User: The target is the cytochrome c subunit of a photosynthetic reaction center from a Saprospiraceae bacterium, and the binder is a 65-residue minibinder.

Target: MKALLTFLSITIALCWLANCKTADKTVLPPAPAATPDPIAADRTRYLDRLRKELAGKEKMQADSVFQNLKKLNKVPVGRLLNIMDRWGETLGVSCEHCHVPNEWASEVKQPKEITRQMMSLVERVNQDIQSIEAIKSERAGVSCYTCHHGEAKPARRPK

Starting binder: MRLRRLSRRERRRVNEEADEILFEAMFELVDEDVDDDDYVFKYMRRKRFVNREILPELRRRRLAR

A model of the two together, with the target as the first chain:
């Protein structure tokens, strides 16, 4: 009888450990269903149109397809579109924040030039970080997300 | 005596050579799983190198012809 009770107690304990992990997954809400983000959806809509229009041209240099490129003119088209999507996500904006849709070469919107100057700033910051001899990591650096965290105007304080 | 200057056609050819070097250097990363932010910084760094170090050498070689 004592051996049976000991075996049953061990079996129950193992079930409790499995149930705790299962209960943690069950008690914790499932990963939130993708909440519609209308800004991300709008950005995706523009990108889907461009990718369809440029199908088969993804490896071409960007300035063979788009006019008035200044910084990223020799990036492959497919990579350029991915970069624009990443920057939209990083700033929490759609294409219309920086561009006049279908007039991608237009300079009427200031954020387009601001972004070029932000690219130069981040490059200088990363050069300065790399010059810090006390930092031994060769991967030390910042990205646009480091400051912006999904907002065009980065917070100065933790939220 | 003034140094010879490149013609408009010669400048365009030199710029095209520099652009090809940059594109080929970045082509090695096309099939890699490189993060887009890292790609941009590698691109800008290599573009700066090409413009500062390679392009002047290409110009000098054309002027020596």
């Amino acid at each position: 009888m004592k051996a049976l009770l000991t075996f049953l107690s061990i079996t129950i304990a193992l079930c409790w450990l499995a149930n705790c992990k299962t209960a943690d997954k069950t008690v914790l809400p499932p990963a939130p269903a993708a909440t519609p983000d209308p800004i991300a959806a709008d950005r995706t809509r523009y990108l889907d149109r461009l990718r369809k229009e440029l199908a088969g041209k993804e490896k071409m240099q960007a300035d063979s397809v788009f006019q008035n490129l200044k910084k990223l003119n020799k990036v492959p088209v497919g990579r350029l579109l991915n970069i624009m999507d990443r920057w939209g996500e990083t700033l929490g904006v759609s294409c219309e924040h920086c561009h006049v849709p279908n007039e991608w070469a237009s300079e009427v919107k200031q954020p387009k030039e601001i972004t070029r100057q932000m690219m130069s700033l981040v490059e200088r910051v990363n050069q300065d970080i790399q010059s810090i001899e006390a930092i031994k990591s060769e991967r030390a650096g910042v990205s646009c997300y480091t400051c912006h965290h999904g907002e065009a105007k980065p917070a100065r304080r933790p939220k | 005596m003034r140094l010879r200057r490149l013609s408009r056609r010669e400048r365009r050819r030199v710029n095209e050579e520099a652009d090809e070097i940059l594109f080929e250097a970045m082509f090695e990363l096309v099939d890699e799983d490189v993060d887009d932010d890292d790609y941009v910084f590698k691109y800008m760094r290599r573009k700066r190198f090409v413009n500062r170090e390679i392009l002047p050498e290409l110009r000098r070689r054309r002027l020596a012809r």

What is the site like?

Model: Target helices present Arg79, Ile83, Arg86, Trp87, Met119 and Glu123, beside a loop carrying Lys74, Val75 and Pro76. All structures and binding outcomes here are computed, not measured. Each step swaps binder residues in the incumbent, the best design so far; the partners they touch are the target's.

User: The first step takes aspartate 37 to threonine and lysine 47 to arginine, both in helix 2. Asp37 salt-bridges Arg86; Lys47 hydrogen-bonds to Asn73 and the Lys70 and Lys71 backbone. Does this cost predicted binding?

Model: Yes, so the incumbent stays. Arg47 keeps those hydrogen bonds, but uncharged Thr37 loses the salt bridge, the likelier cause.

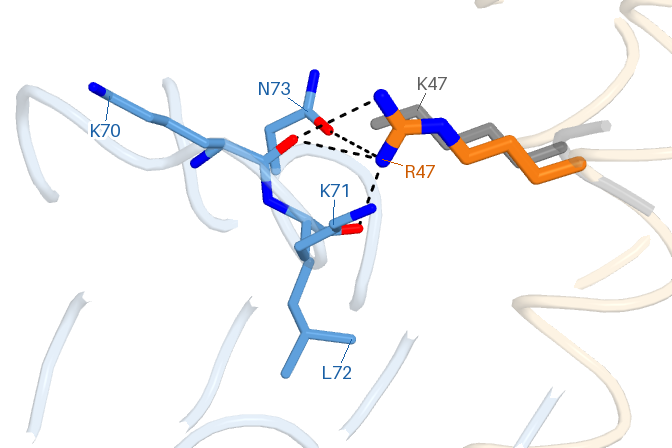
Lysine 47 to arginine near target Lys70 through Asn73, with the old side chain gray, the new orange and the target blue. In every panel, a dashed line is a polar contact in that particular model; a bond that most other predictions lack is treated as absent in the text.

User: How is predicted binding affected by valine 34 to glutamate with arginine 62 to valine? Val34, in the loop, makes a backbone hydrogen bond with Arg79; Arg62 has no lasting partner.

Model: It isn't, really, and neither swap is kept. Glu34 retains the bond, which needs no particular side chain, and Val62 stays out of contact.

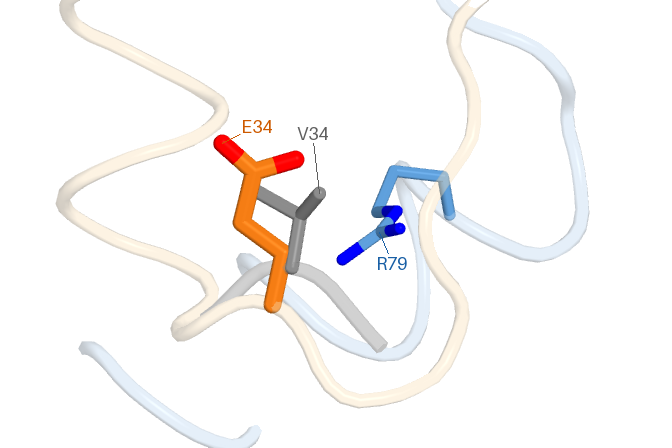
Valine 34 to glutamate near target Arg79.

User: Next come aspartate 19 to leucine and valine 34 to aspartate. Asp19, in helix 1, rests against Lys74, and Val34 has its Arg79 bond. Is this a stronger predicted binder?

Model: No, weaker. Asp34 keeps the bond, but Leu19 leaves Lys74 and binder Phe23 leaves Gln61. Removing an acid beside a lysine may outweigh the contacts gained elsewhere.

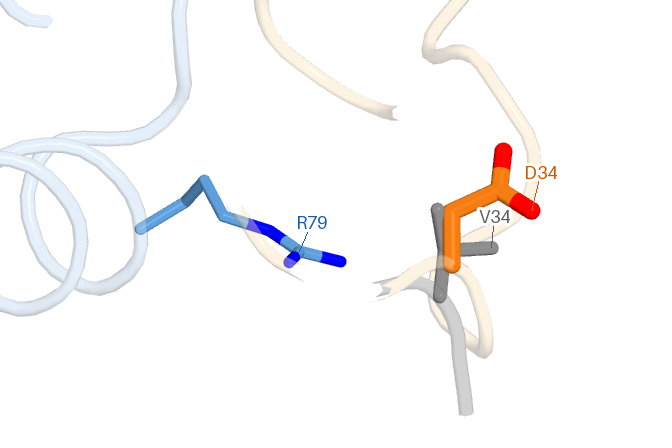
Valine 34 to aspartate near target Arg79.

User: Take tyrosine 39 to tryptophan, tyrosine 43 to asparagine and arginine 48 to asparagine. In helix 2, Tyr39 lies against Val75 and Arg79, Tyr43 grips the Leu72 to Val75 stretch, and Arg48 salt-bridges Glu123. Is modelled affinity gained or lost?

Model: Much is lost, and no reliable pose emerges. Asparagine probably replaces neither an aromatic ring nor a charge, though the three swaps cannot be separated.

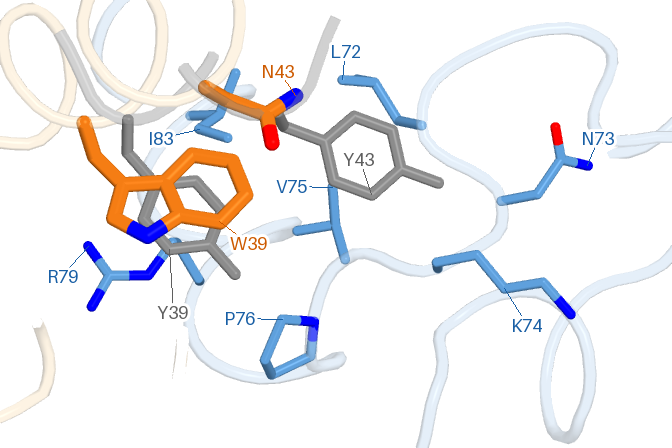
Tyrosine 39 to tryptophan and tyrosine 43 to asparagine near target Leu72 through Pro76, Arg79 and Ile83.

User: Is leucine 22 to tyrosine with tyrosine 43 to leucine deleterious to predicted binding? Leu22 has no partner; Tyr43 both packs and hydrogen-bonds along that target loop.

Model: Yes, severely, leaving the placement uncertain. Leucine is hydrophobic but lacks the ring and hydroxyl, which suggests position 43 needs more than a greasy side chain. Tyr22 may also contribute.

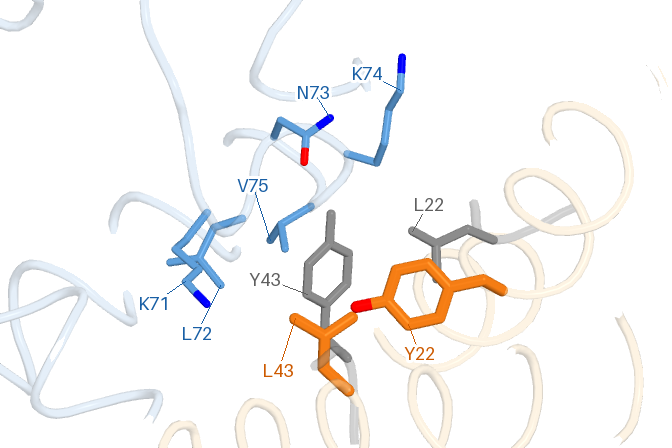
Tyrosine 43 to leucine and leucine 22 to tyrosine, with target Lys71 through Val75.

User: Asp36 and Asp37 salt-bridge Arg79 and Arg86 respectively. True or false: aspartate 36 to tryptophan with aspartate 37 to glutamine weakens predicted binding.

Model: True, greatly, and the model finds no convincing complex. Both acids facing the arginines are gone, and tryptophan may be too bulky.

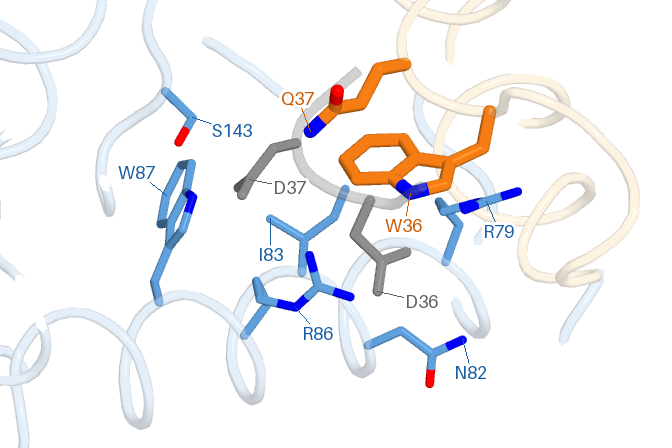
Aspartate 36 to tryptophan and aspartate 37 to glutamine, overlaid on the earlier pose near target Arg79, Arg86 and Trp87.

User: Does aspartate 35 to valine with lysine 47 to aspartate cost predicted binding? Asp35, in the loop, salt-bridges Arg86, and Lys47 bonds to the target loop.

Model: Yes, heavily, with no dependable pose. Valine cannot pair with arginine, and aspartate cannot donate hydrogen bonds to backbone carbonyls; either could matter.

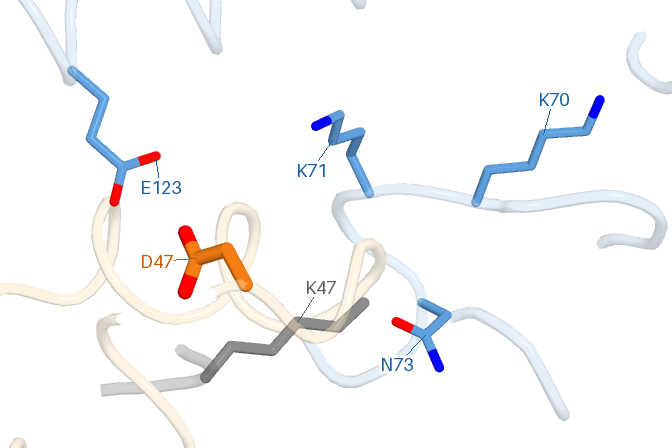
Lysine 47 to aspartate, overlaid on the earlier pose near target Lys70, Lys71, Asn73 and Glu123.

User: How do aspartate 31 to proline, in the loop, and asparagine 51 to aspartate, in helix 2, affect predicted binding? Neither original steadily touches the target.

Model: Positively, making this the incumbent. Pro31 grazes Arg79 and Asp51 touches nothing, while binder Glu32 gains a Lys59 salt bridge and a backbone bond with Arg79. Proline may stiffen the loop usefully. Binder Lys47 loses its hydrogen bonds, so they appear dispensable.

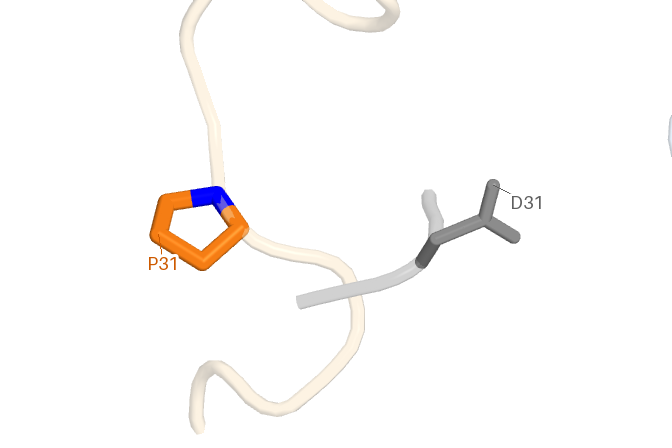
Aspartate 31 to proline, with the old binder overlaid on the new pose and no target residue close enough to draw.

User: Now glutamate 10 to glutamine and aspartate 36 to proline. Glu10 has no partner; Asp36 salt-bridges Arg79 and meets Asn82, Ile83 and Arg86. Is predicted binding stronger?

Model: No, weaker. Gln10 makes no contact. Pro36 keeps the packing but not the bridge, and binder Glu32 loses its new bonds. Leaving Arg79 without an acidic partner probably hurts.

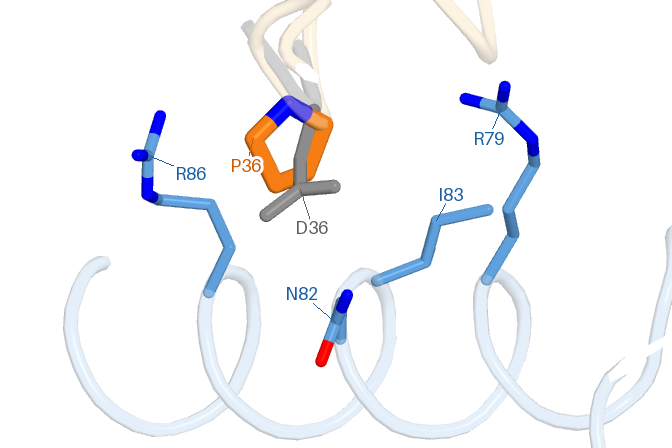
Aspartate 36 to proline near target Arg79, Asn82, Ile83 and Arg86.

User: Does arginine 13 to glutamate with phenylalanine 41 to arginine gain or lose modelled affinity? Arg13 is out of contact, and Phe41 leans on Asn126.

Model: It gains, and both swaps carry forward. Glu13 touches nothing and Arg41 only brushes Asn126 and Arg139, so the contacts don't explain it.

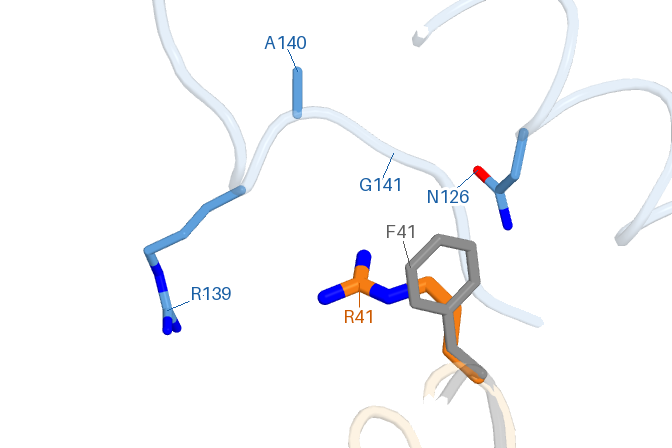
Phenylalanine 41 to arginine near target Asn126 and Arg139 through Gly141.

User: Is aspartate 38 to methionine with tyrosine 39 to arginine deleterious to predicted binding? Asp38 has no partner; Tyr39 lies against Val75 and Arg79.

Model: Yes, badly, and no trustworthy pose remains. Arg39 would replace a packing ring with positive charge beside Arg79, a plausible cause.

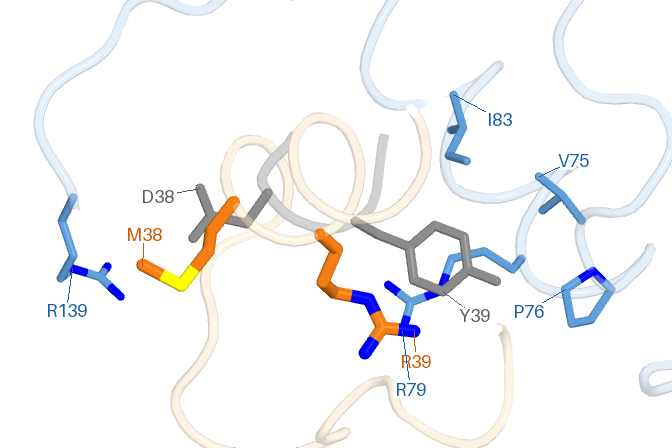
Tyrosine 39 to arginine and aspartate 38 to methionine, overlaid on the earlier pose near target Val75, Arg79 and Arg139.

User: True or false: aspartate 38 to tryptophan, tyrosine 39 to aspartate and arginine 48 to lysine weaken predicted binding. The first two originals sit as before, and Arg48 pairs with Glu123.

Model: True, by a wide margin, again without a settled pose. Neither charge seems to replace Tyr39, hinting that its fit matters, but it is never swapped alone.

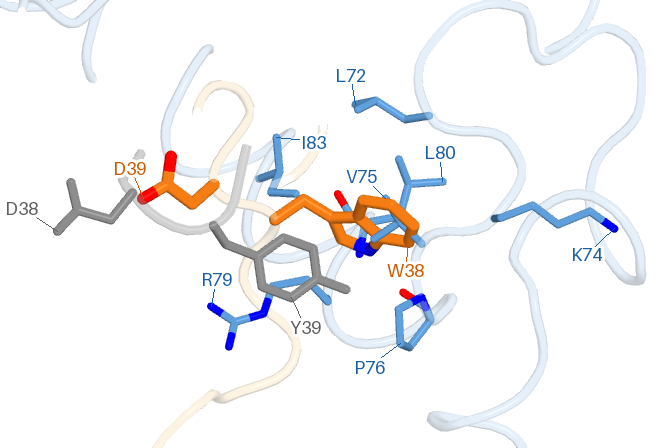
Aspartate 38 to tryptophan and tyrosine 39 to aspartate, overlaid on the earlier pose near target Val75, Arg79 and Ile83.

User: Does glutamate 16 to lysine with aspartate 37 to asparagine cost predicted binding? Glu16 has no partner; Asp37 bridges Arg86 and touches Ser143.

Model: Yes, a great deal. Lys16 makes no contact, and Asn37 keeps only Ser143, although binder Asp36 picks up Arg86. Asparagine preserves the shape, so charge at 37 probably matters, though Lys16 also makes the binder more positive.

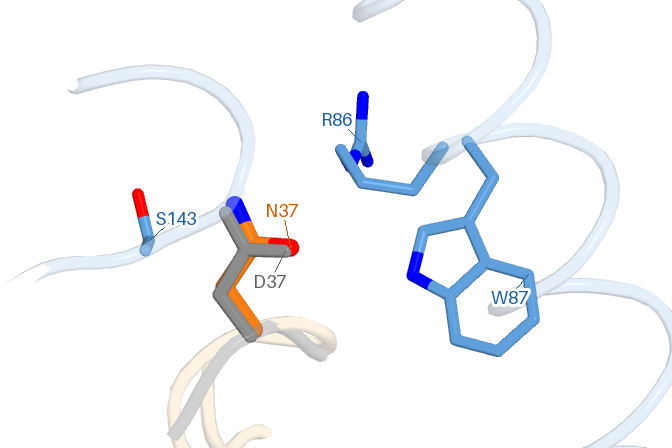
Aspartate 37 to asparagine near target Arg86, Trp87 and Ser143.

User: How is predicted binding affected by valine 34 to glutamine with arginine 48 to glutamine? Val34 bonds to Arg79; Arg48 bridges Glu123 and touches Gln127.

Model: Negatively. Gln34 keeps the backbone bond, while Gln48 trades the salt bridge for a hydrogen bond to Gln127, apparently a poor exchange.

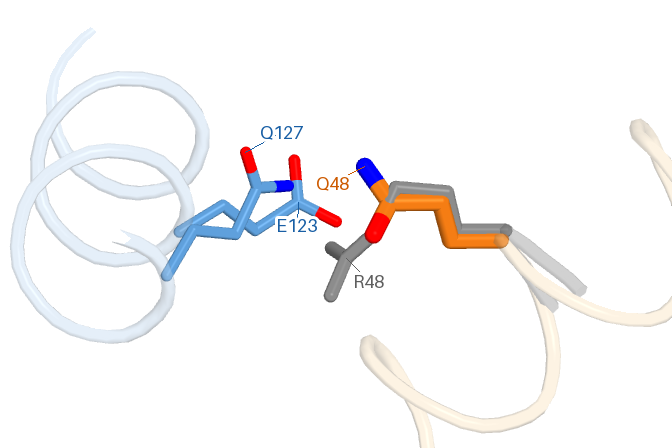
Arginine 48 to glutamine near target Glu123 and Gln127.

User: Consider phenylalanine 27 to glutamate, valine 34 to glutamate and aspartate 36 to proline. Phe27, in helix 1, has no steady partner, while Val34 and Asp36 both engage Arg79. Is this a stronger predicted binder?

Model: Yes, and it becomes the incumbent. Glu27 rests on Pro76 and salt-bridges Arg79, Glu34 only skims Arg79, and Pro36 keeps the packing. Backbone bonds with Arg79 shift to binder Val30 and Pro31. Glu27 may supply the acid missing from the earlier Pro36 variant, though no swap is isolated.

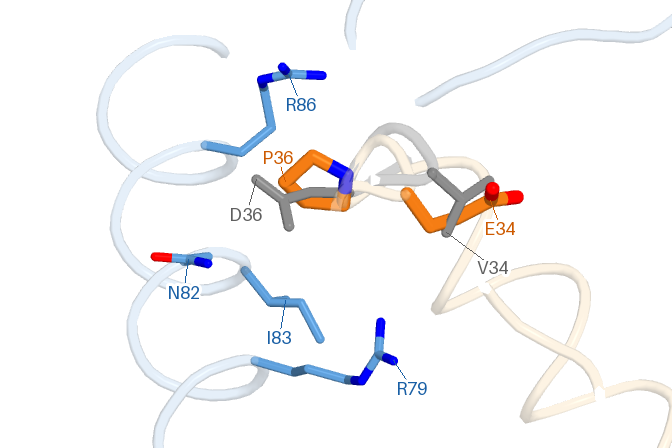
Aspartate 36 to proline and valine 34 to glutamate near target Arg79, Asn82, Ile83 and Arg86.

User: Does aspartate 19 to glutamate with phenylalanine 23 to tyrosine gain or lose modelled affinity? Asp19 touches Lys74; Phe23 sits on Gln61 and Pro76.

Model: It loses. Tyr23 adds contact with Lys74, but the longer Glu19 nears target Asp63, and binder Tyr43 stops packing against Lys74. Repulsion and lost packing may outweigh new salt bridges to Lys74 from binder Glu16 and Glu20.

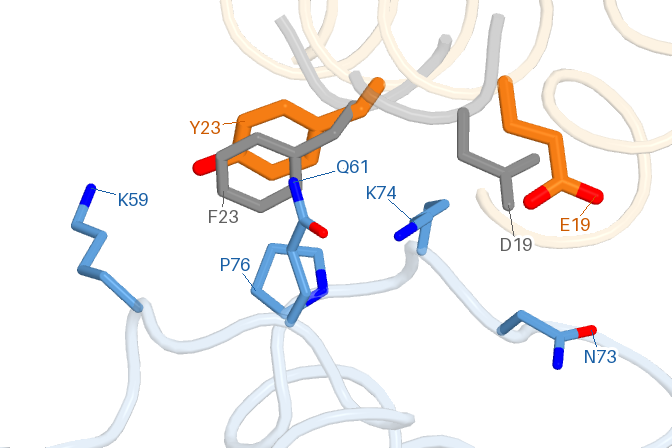
Phenylalanine 23 to tyrosine and aspartate 19 to glutamate near target Lys59, Gln61, Lys74 and Pro76.

User: Which design comes out best?

Model: The one carrying Glu13, Glu27, Pro31, Glu34, Pro36, Arg41 and Asp51. Its interface is confidently modelled, and its predicted binding is far better than the start's.

Final binder: MRLRRLSRRERREVNEEADEILFEAMEELVPEDEDPDDYVRKYMRRKRFVDREILPELRRRRLAR

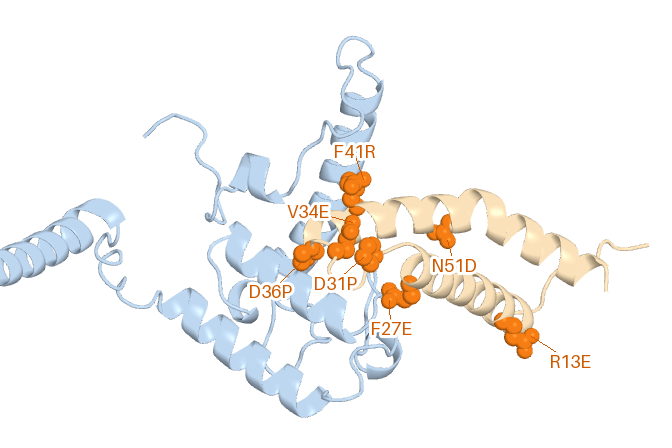
The final complex, with the target pale blue, the binder pale orange and side chains that differ from the start as orange spheres.

User: What does this target want from a binder?

Model: The predictions favor acids facing its basic residues: binder Glu27 for Arg79, Glu32 for Lys59, Asp35 and Asp37 for Arg86, and a short Asp19 beside Lys74. Binder Arg48 supplies the opposite charge for Glu123.

They also favor aromatic binder residues Phe23, Tyr39 and Tyr43 against the target's Leu72 to Pro76 loop. Binder Val40 and Met44 cover Ile83, Trp87 and Met119, though neither is tested. Proline appears to suit position 31, and 36 when another acid serves Arg79.

With the caution that swaps always come in groups, the predictions argue against neutralizing binder positions 37 or 48, replacing either interface tyrosine, or bringing an acid close to target Asp63.